Interviewer: The target is a DUF7662 domain-containing protein from Alphaproteobacteria: MSKYDPLRRFLRRRGTKDVLLTFNEIERIIGGFLPKAAEAPGWWSNTQSPERNRIQSAAWLDAGYHAEPCKERERIRFRQNIDPK

The starting binder is a nanobody: QVQLQESGGGLVQAGGSLRLSCAASERTLSSYAMGWFRQGPGKEREFAAAIGADSGRTYYADSVKGRFTISRDNDKNTVYLQMNSLKPDDTAVYYCAALNPESGGLYYRPSEYDYWGQGTQVTVSS

Folding the sequences together gives this model.
């Protein structure tokens, strides 16, 4: 059970194709601070590997979403992941 | 190592205001997220307020939201808790604590904080 599990539950409950959240909103959802690394767009990568991004990205990927950092700072767009095939 | 010292506690009438300070003596607080917790008579230590390290984003327990304000002055290596509209239920020992935000952490959970002050007593008379 990850510290990011509340984000997974929030996104799954929302169920819409497009969810826009600020860092403030994300931190309220998880009840915790985002790490400093989250300020970099790469931290929001949707690529899974055993050694990196697994804890946080598992939350939105398991909820059926991809994260897209917005051009505006400290804002993330979550889009429902449509089968890439 | 961070050593934290709270000050500013005391006796205040209900409806009054009080400002708590938390100073670090050896290290810059700017790299830590900071929290205030409180423990009332016969109760477990509970979250009151938190402030991010560089971000400055603030979070409050529902019981103090709108009445308490956390702030920091990195030049003075100090964090403050401004407490307004105090109620008898706010009577507690208030603790400040520091959390390393590198990996993120749950700001409401005492076990996430690495360094703690000794506490300062706030007593609100009716």
């Amino acid at each position: 059970m990850s510290k990011y599990d509340p984000l997974r539950r929030f996104l799954r409950r929302r169920g819409t194709k497009d969810v826009l959240l600020t860092f403030n909103e994300i931190e309220r959802i998880i009840g915790g601070f985002l790490p400093k690394a989250a300020e970099a767009p790469g931290w929001w990568s949707n690529t899974q590997s055993p050694e990196r991004n697994r804890i946080q990205s598992a939350a939105w990927l398991d909820a059926g979403y991809h994260a897209e950092p917005c051009k505006e700072r400290e804002r993330i767009r979550f889009r429902q992941n449509i089968d890439p095939k | 190592q961070v050593q934290l010292q709270e000050s500013g506690g005391g006796l205040v009438q209900a409806g009054g205001s009080l400002r708590l300070s938390c100073a670090a003596s050896e290290r810059t607080l700017s790299s830590y997220a900071m929290g205030w917790f409180r423990q009332g008579p016969g109760k477990e230590r509970e979250f009151a307020a938190a402030i991010g390290a560089d971000s400055g984003r603030t979070y409050y327990a529902d019981s103090v939201k709108g009445r308490f304000t956390i702030s920091r002055d990195n030049d003075k290596n100090t964090v403050y808790l401004q407490m307004n509209s105090l109620k008898p239920d706010d009577t507690a020992v208030y603790y400040c604590a520091a959390l390393n935000p590198e990996s993120g952490g749950l700001y409401y959970r005492p076990s996430e904080y690495d360094y703690w002050g000794q506490g300062t007593q706030v007593t609100v008379s009716s």

Where do they meet?

Designer: The site includes the target's loop from Gly31 to Pro35, helical residues such as Phe23, Asn24, Glu27, Arg28 and Lys36, and Lys3 and Glu74 in other loops. The binder's CDR3 runs along the first loop, CDR2 faces the helical residues, and CDR1 touches target Phe33. Numbering is sequential along each chain, without an antibody scheme. Every structure and effect on binding here is computed, not measured.

Interviewer: What does Y107P do in CDR3?

Designer: It brings a large predicted loss. Binder Tyr107 lies against target Gly31, Gly32 and Phe33, with a backbone hydrogen bond to Gly31. Proline has no amide hydrogen and restricts the backbone, which may explain why no reliable binding arrangement emerges.

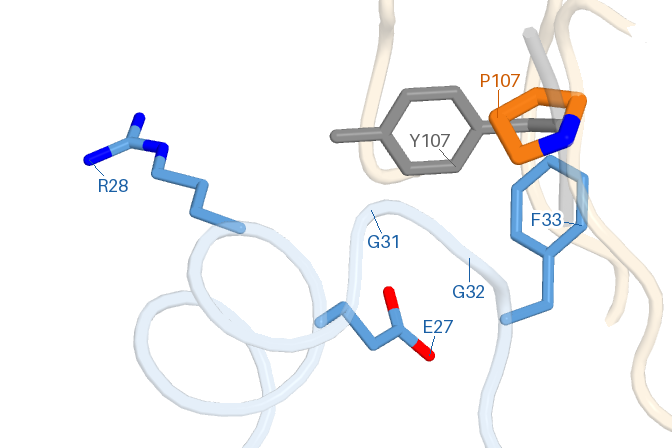
Y107P beside target Gly31 to Phe33, with the old side chain gray, the new one orange and target residues blue. Here and below, any dashes link polar atoms that lie close in one sampled model; the discussion ignores those that don't recur across predictions.

Interviewer: And Y107I?

Designer: This design is predicted to bind much more weakly. Isoleucine keeps the backbone bond and the same neighbours, so those contacts don't explain it. Binder Lys65 does come near target Arg28, possibly adding repulsion.

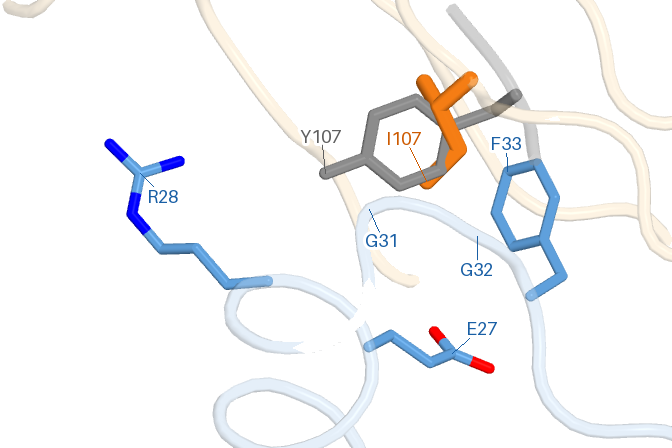
Y107I with target Arg28 and Gly31 to Phe33.

Interviewer: What about Y59S/Y108G, in CDR2 and CDR3?

Designer: Predicted affinity is far lower. Binder Tyr59 hydrogen-bonds to target Asn24 and Glu27 and rests against Glu27, Arg28 and Phe33, while serine makes no lasting contact. Glycine at 108 only grazes target Gly31, which the tyrosine covers. Either missing ring could matter.

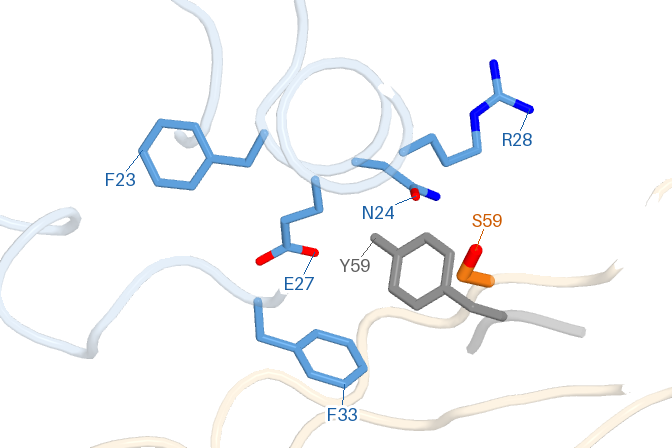
Y59S with target Asn24, Glu27, Arg28 and Phe33.

Interviewer: How does G104L/Y107P fare in CDR3?

Designer: It is predicted to weaken binding greatly, and the complex is uncertain. In the incumbent, our best design so far, the backbones of Gly104 and Tyr107 bond to target Lys3 and Gly31 respectively. Proline alone already does comparable damage, so this says little about leucine.

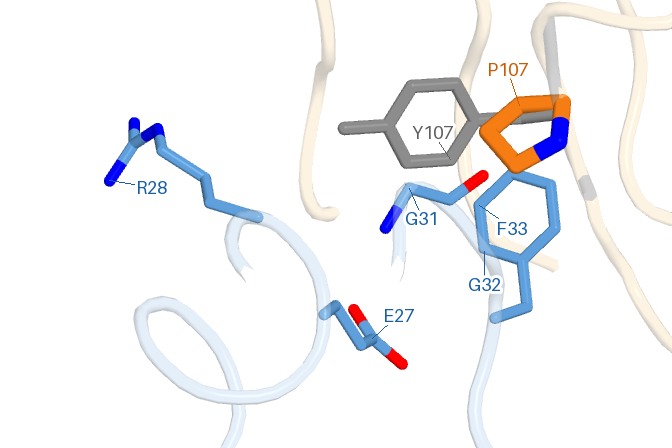
Y107P laid onto the earlier pose, near target Gly31 to Phe33.

Interviewer: What happens with Y107L?

Designer: There is a large predicted loss. Like isoleucine, leucine preserves the backbone bond and touches target Gly31 to Phe33. The contacts leave the loss unexplained, though tyrosine's flat ring may fit the exposed glycine backbone better than a branched chain.

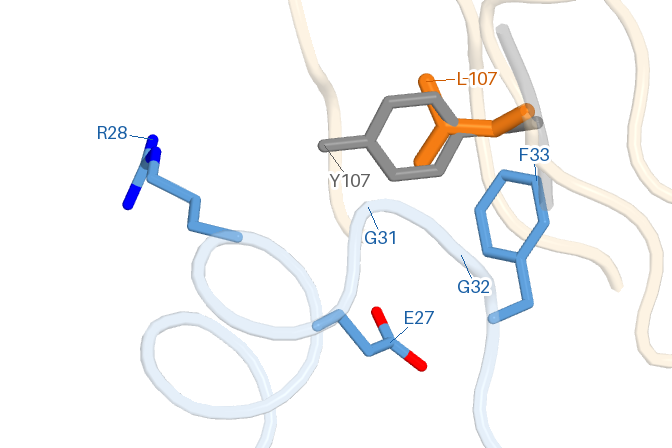
Y107L alongside target Gly31, Gly32 and Phe33.

Interviewer: And G52L/D54N in CDR2?

Designer: The pair is predicted to bind far more weakly, with no dependable placement. Binder Gly52 sits at the edge of target Phe33, where leucine may lack room. Asparagine also removes the charge behind binder Asp54's salt bridge to target Lys36. The effects can't be separated.

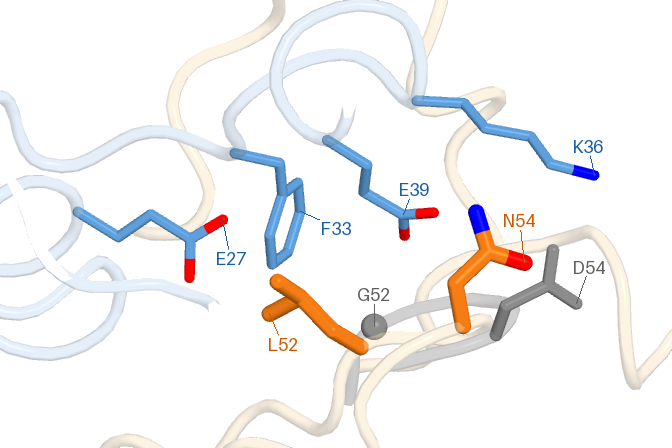
G52L/D54N with target Glu27, Phe33, Lys36 and Glu39.

Interviewer: What comes of A33V/R57D, in CDR1 and CDR2?

Designer: Predicted affinity is much lower, and the binder's position is unresolved. Its Ala33 touches target Phe33, while its Arg57 forms salt bridges with target Glu27 and Glu74. Aspartate would probably repel those acids, and valine might crowd the phenylalanine.

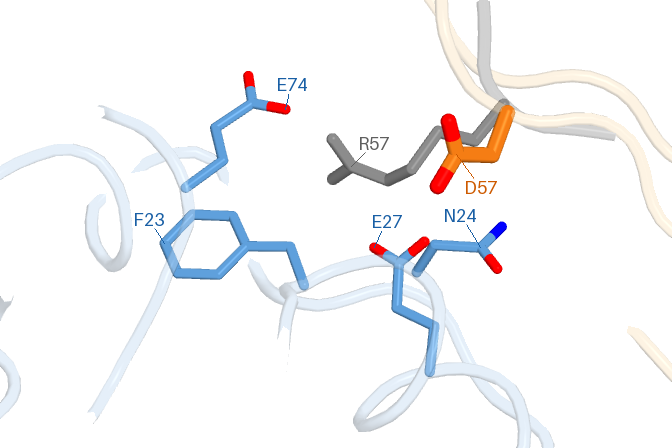
R57D laid onto the earlier pose, near target Glu27 and Glu74.

Interviewer: How about G52F/L106I, in CDR2 and CDR3?

Designer: That gives a large predicted loss, without a trustworthy complex. Binder Gly52 only brushes target Phe33, and binder Leu106 skims target Lys3 and Ile30 to Gly32. Light contact need not mean spare room: a ring at 52 could clash, or branching near the backbone at 106 could distort CDR3.

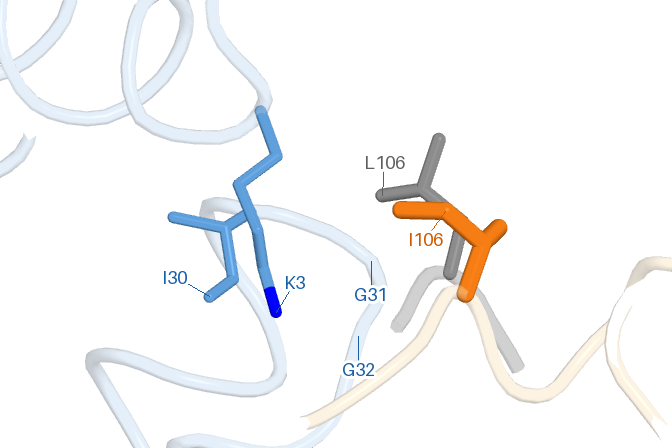
L106I with target Lys3, Ile30, Gly31 and Gly32.

Interviewer: What does L99F/G105L do in CDR3?

Designer: It is predicted to weaken binding. Binder Phe99 meets target Phe33 more fully than leucine does, but position 105 loses its backbone hydrogen bond to that residue and makes only glancing contacts. The extra packing apparently fails to make up for the backbone pairing.

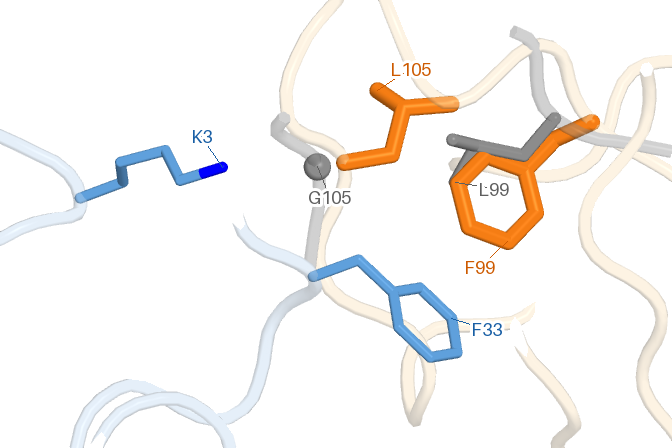
L99F/G105L with target Lys3 and Phe33.

Interviewer: And Y107T?

Designer: Predicted affinity is far lower, and no clear binding mode appears. Threonine is short and branched, so it probably cannot replace tyrosine's broad surface over target Gly31 to Phe33.

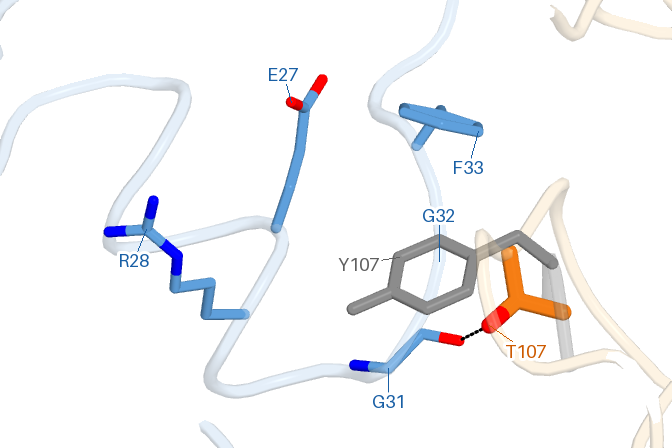
Y107T near target Gly31, Gly32 and Phe33.

Interviewer: What about Y59G?

Designer: It is predicted to bind more weakly. Tyrosine's hydrogen bonds and packing vanish, leaving a faint touch on target Arg28. Binder Thr58 picks up hydrogen bonds to target Asn24 and Arg28, which may partly compensate.

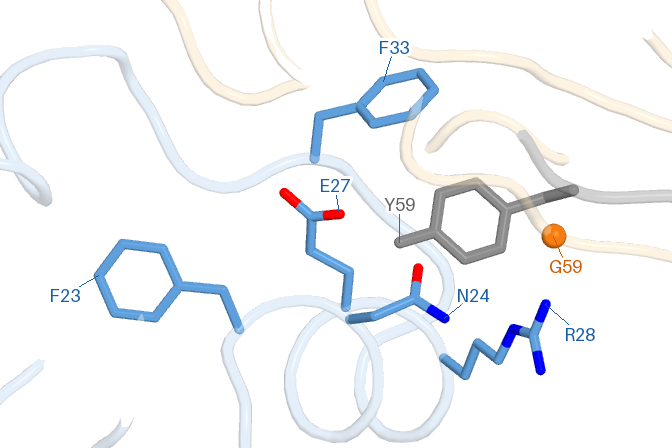
Y59G with target Asn24, Glu27, Arg28 and Phe33.

Interviewer: How does Y107R compare?

Designer: It produces a large predicted loss, so the starting design remains the incumbent. No convincing complex forms. A flexible, charged chain may be a poor substitute for a ring lying on the target's uncharged Gly31 to Phe33 stretch.

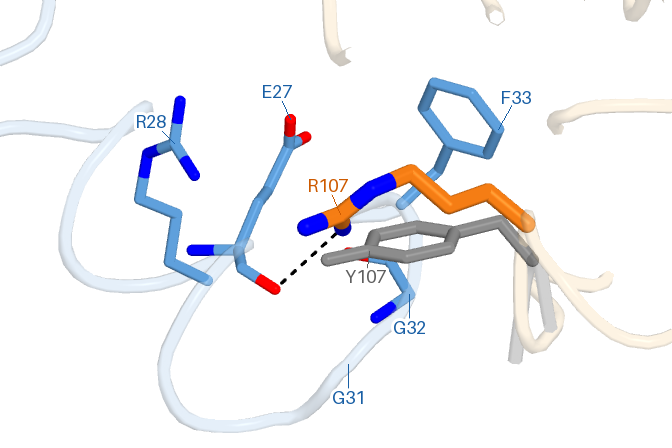
Y107R with target Glu27, Arg28 and Gly31 to Phe33.

Interviewer: And R57Y in CDR2?

Designer: This is a predicted gain, and the design becomes the incumbent. Tyrosine gives up arginine's salt bridges to target Glu27 and Glu74, but still lies against Phe23 and Asn24 and hydrogen-bonds to Glu74. Binder Glu102 also gains a backbone bond with target Lys36. A rigid ring with a polar tip seems to suit this patch, even without a positive charge.

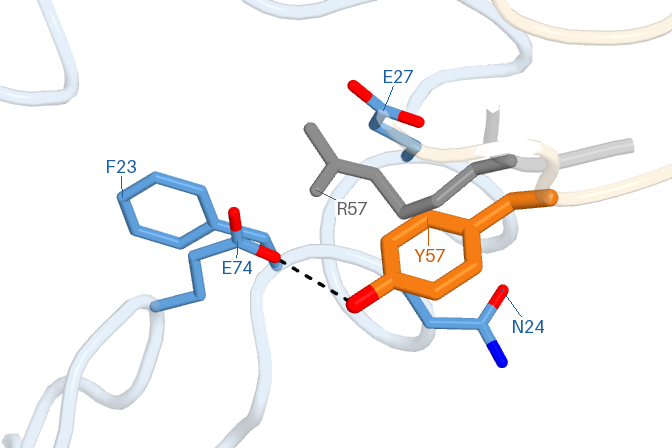
R57Y with target Phe23, Asn24, Glu27 and Glu74.

Interviewer: What does E102K/S103W do in CDR3?

Designer: It is predicted to bind much more weakly than the new incumbent, and cannot be placed reliably. Binder Glu102 and Ser103 bond through their backbones to target Lys36 and Lys3 respectively. Another lysine could be repelled there, or tryptophan's bulk could displace the loop.

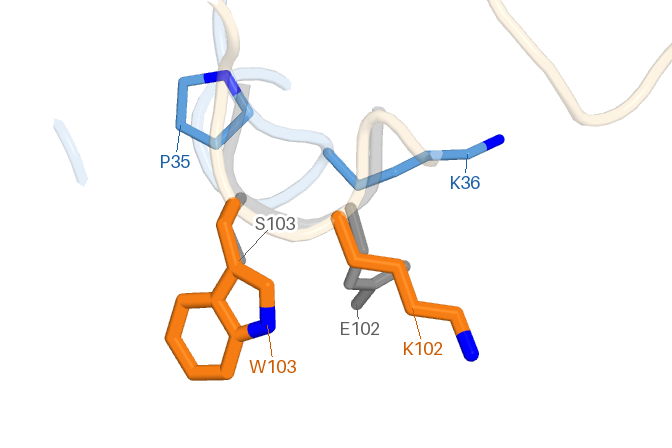
E102K/S103W laid onto the earlier pose, near target Pro35 and Lys36.

Interviewer: And A33Q/A50I, in CDR1 and CDR2?

Designer: The predicted loss is large, with the binding geometry in doubt. Both binder alanines border target Phe33, Ala33 closely and Ala50 lightly. Larger side chains plausibly take up the space its ring needs, though either change could be responsible.

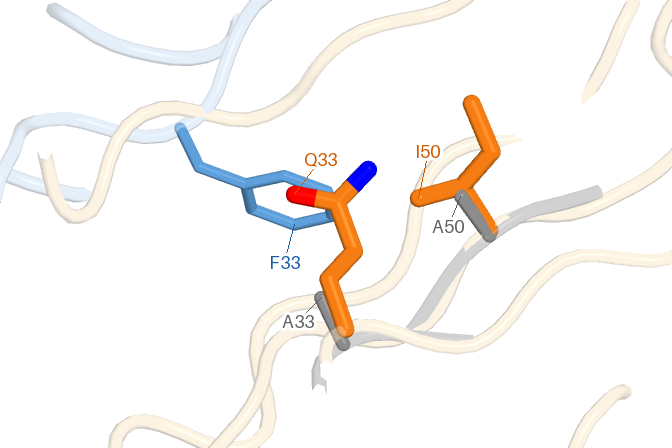
A33Q/A50I laid onto the earlier pose, beside target Phe33.

Interviewer: What about G52M/E102D?

Designer: Predicted affinity is much lower, and the interface is poorly defined. Aspartate keeps the charge of binder Glu102, whose bond to target Lys36 uses the backbone. I suspect methionine beside target Phe33, since every design enlarging binder Gly52 suffers, but none isolates that change.

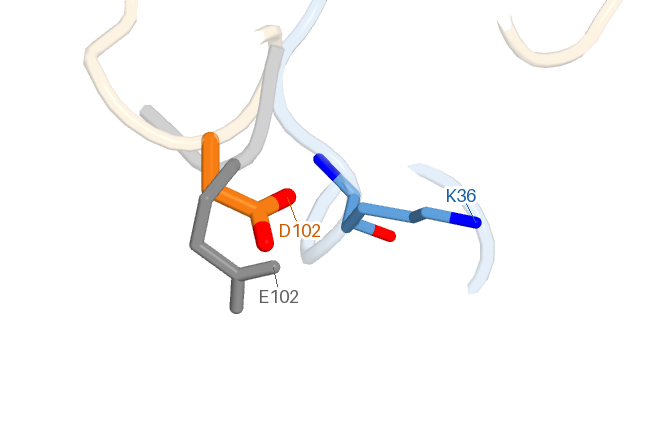
E102D laid onto the earlier pose, beside target Lys36.

Interviewer: How does Y107H fare?

Designer: It is predicted to weaken binding sharply, leaving no settled arrangement. Histidine is aromatic, but smaller and more polar than tyrosine, so a ring alone seems insufficient against target Gly31 to Phe33.

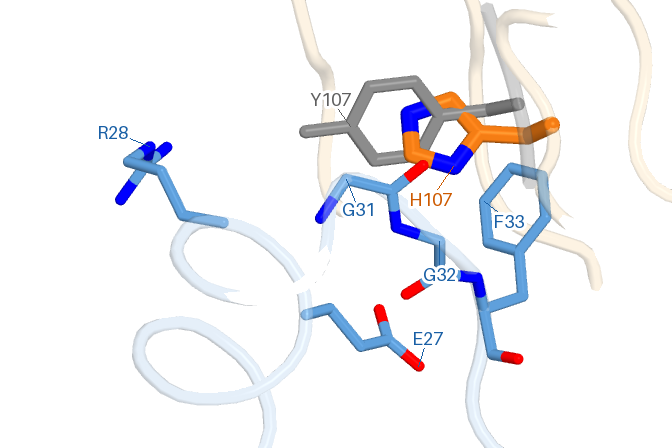
Y107H laid onto the earlier pose, near target Gly31 to Phe33.

Interviewer: What happens with D54R/G104L, in CDR2 and CDR3?

Designer: The design is predicted to bind more tightly and becomes the incumbent. Binder Arg54 trades aspartate's salt bridge with target Lys36 for one with Glu39, and lies against both. Binder Leu104 nestles among target Lys3, Tyr4, Ile30, Gly32 and Leu34, where glycine makes little contact. The new charge pairing, the burial of leucine or both may help.

The surroundings shift too. Binder Pro101 takes over from Glu102 in bonding to target Lys36, binder Ala50 replaces Leu99 against target Phe33, and target Lys3 exchanges its bond to binder Ser103 for a salt bridge with binder Glu112.

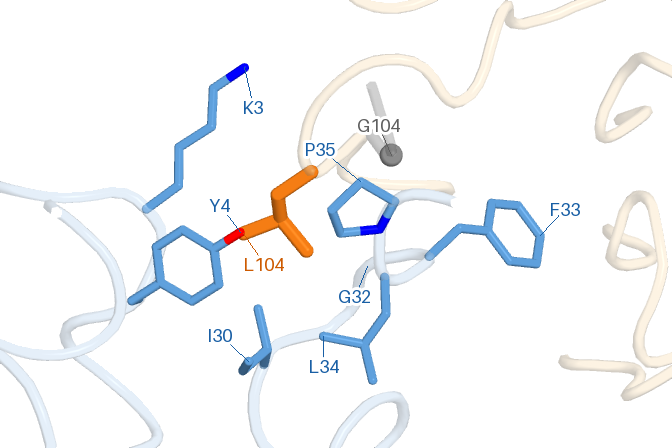
G104L among target Lys3, Tyr4, Ile30, Gly32 and Leu34.

Interviewer: And A50K in CDR2?

Designer: A large predicted loss follows, so the incumbent stays. Binder Ala50 sits against target Phe33, and with lysine no credible complex emerges. A long, charged side chain probably fits badly against that nonpolar ring.

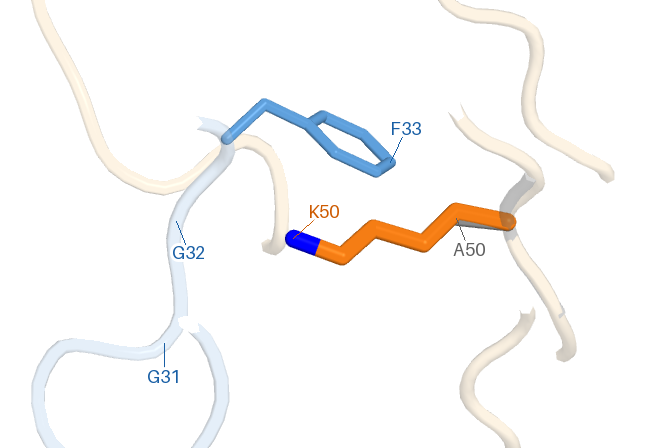
A50K laid onto the earlier pose, near target Gly31 to Phe33.

Interviewer: Which design is best overall?

Designer: It is D54R/R57Y/G104L, with a confidently modelled interface and much higher predicted affinity than the start: QVQLQESGGGLVQAGGSLRLSCAASERTLSSYAMGWFRQGPGKEREFAAAIGARSGYTYYADSVKGRFTISRDNDKNTVYLQMNSLKPDDTAVYYCAALNPESLGLYYRPSEYDYWGQGTQVTVSS

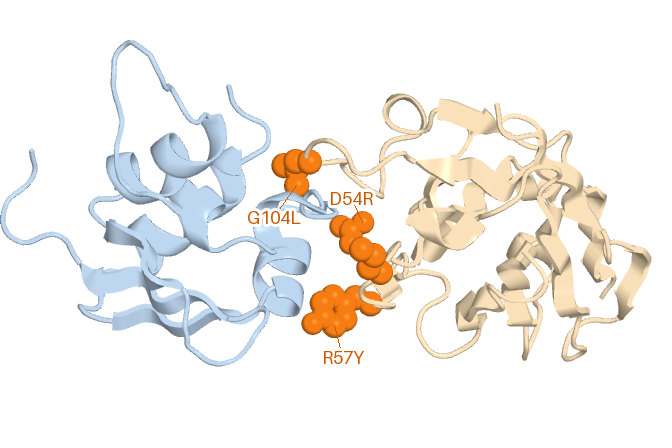
The final complex, with the target pale blue, the binder pale orange and the side chains of D54R/R57Y/G104L as orange spheres.

Interviewer: What does this target want from a binder?

Designer: The predictions favor a CDR3 that pairs backbone to backbone with the target, through binder Pro101, Gly105 and Tyr107 to target Lys36, Phe33 and Gly31 respectively. Tyrosine outperforms every replacement tried at 107, even those keeping that bond. Binder Tyr57 and Tyr59 supply rings with hydrogen-bonding tips around target Asn24. The predictions also favor, as a pair, hydrophobic leucine at 104 near target Tyr4, Ile30 and Leu34, and positive arginine at 54 near target Glu39.

They argue against disturbing binder Gly105 or stripping the ring from Tyr59. Less certainly, since these changes come in pairs, they discourage an acid at 57 and glycine at 108. Around target Phe33, they favor keeping binder positions 33, 50 and 52 small and uncharged.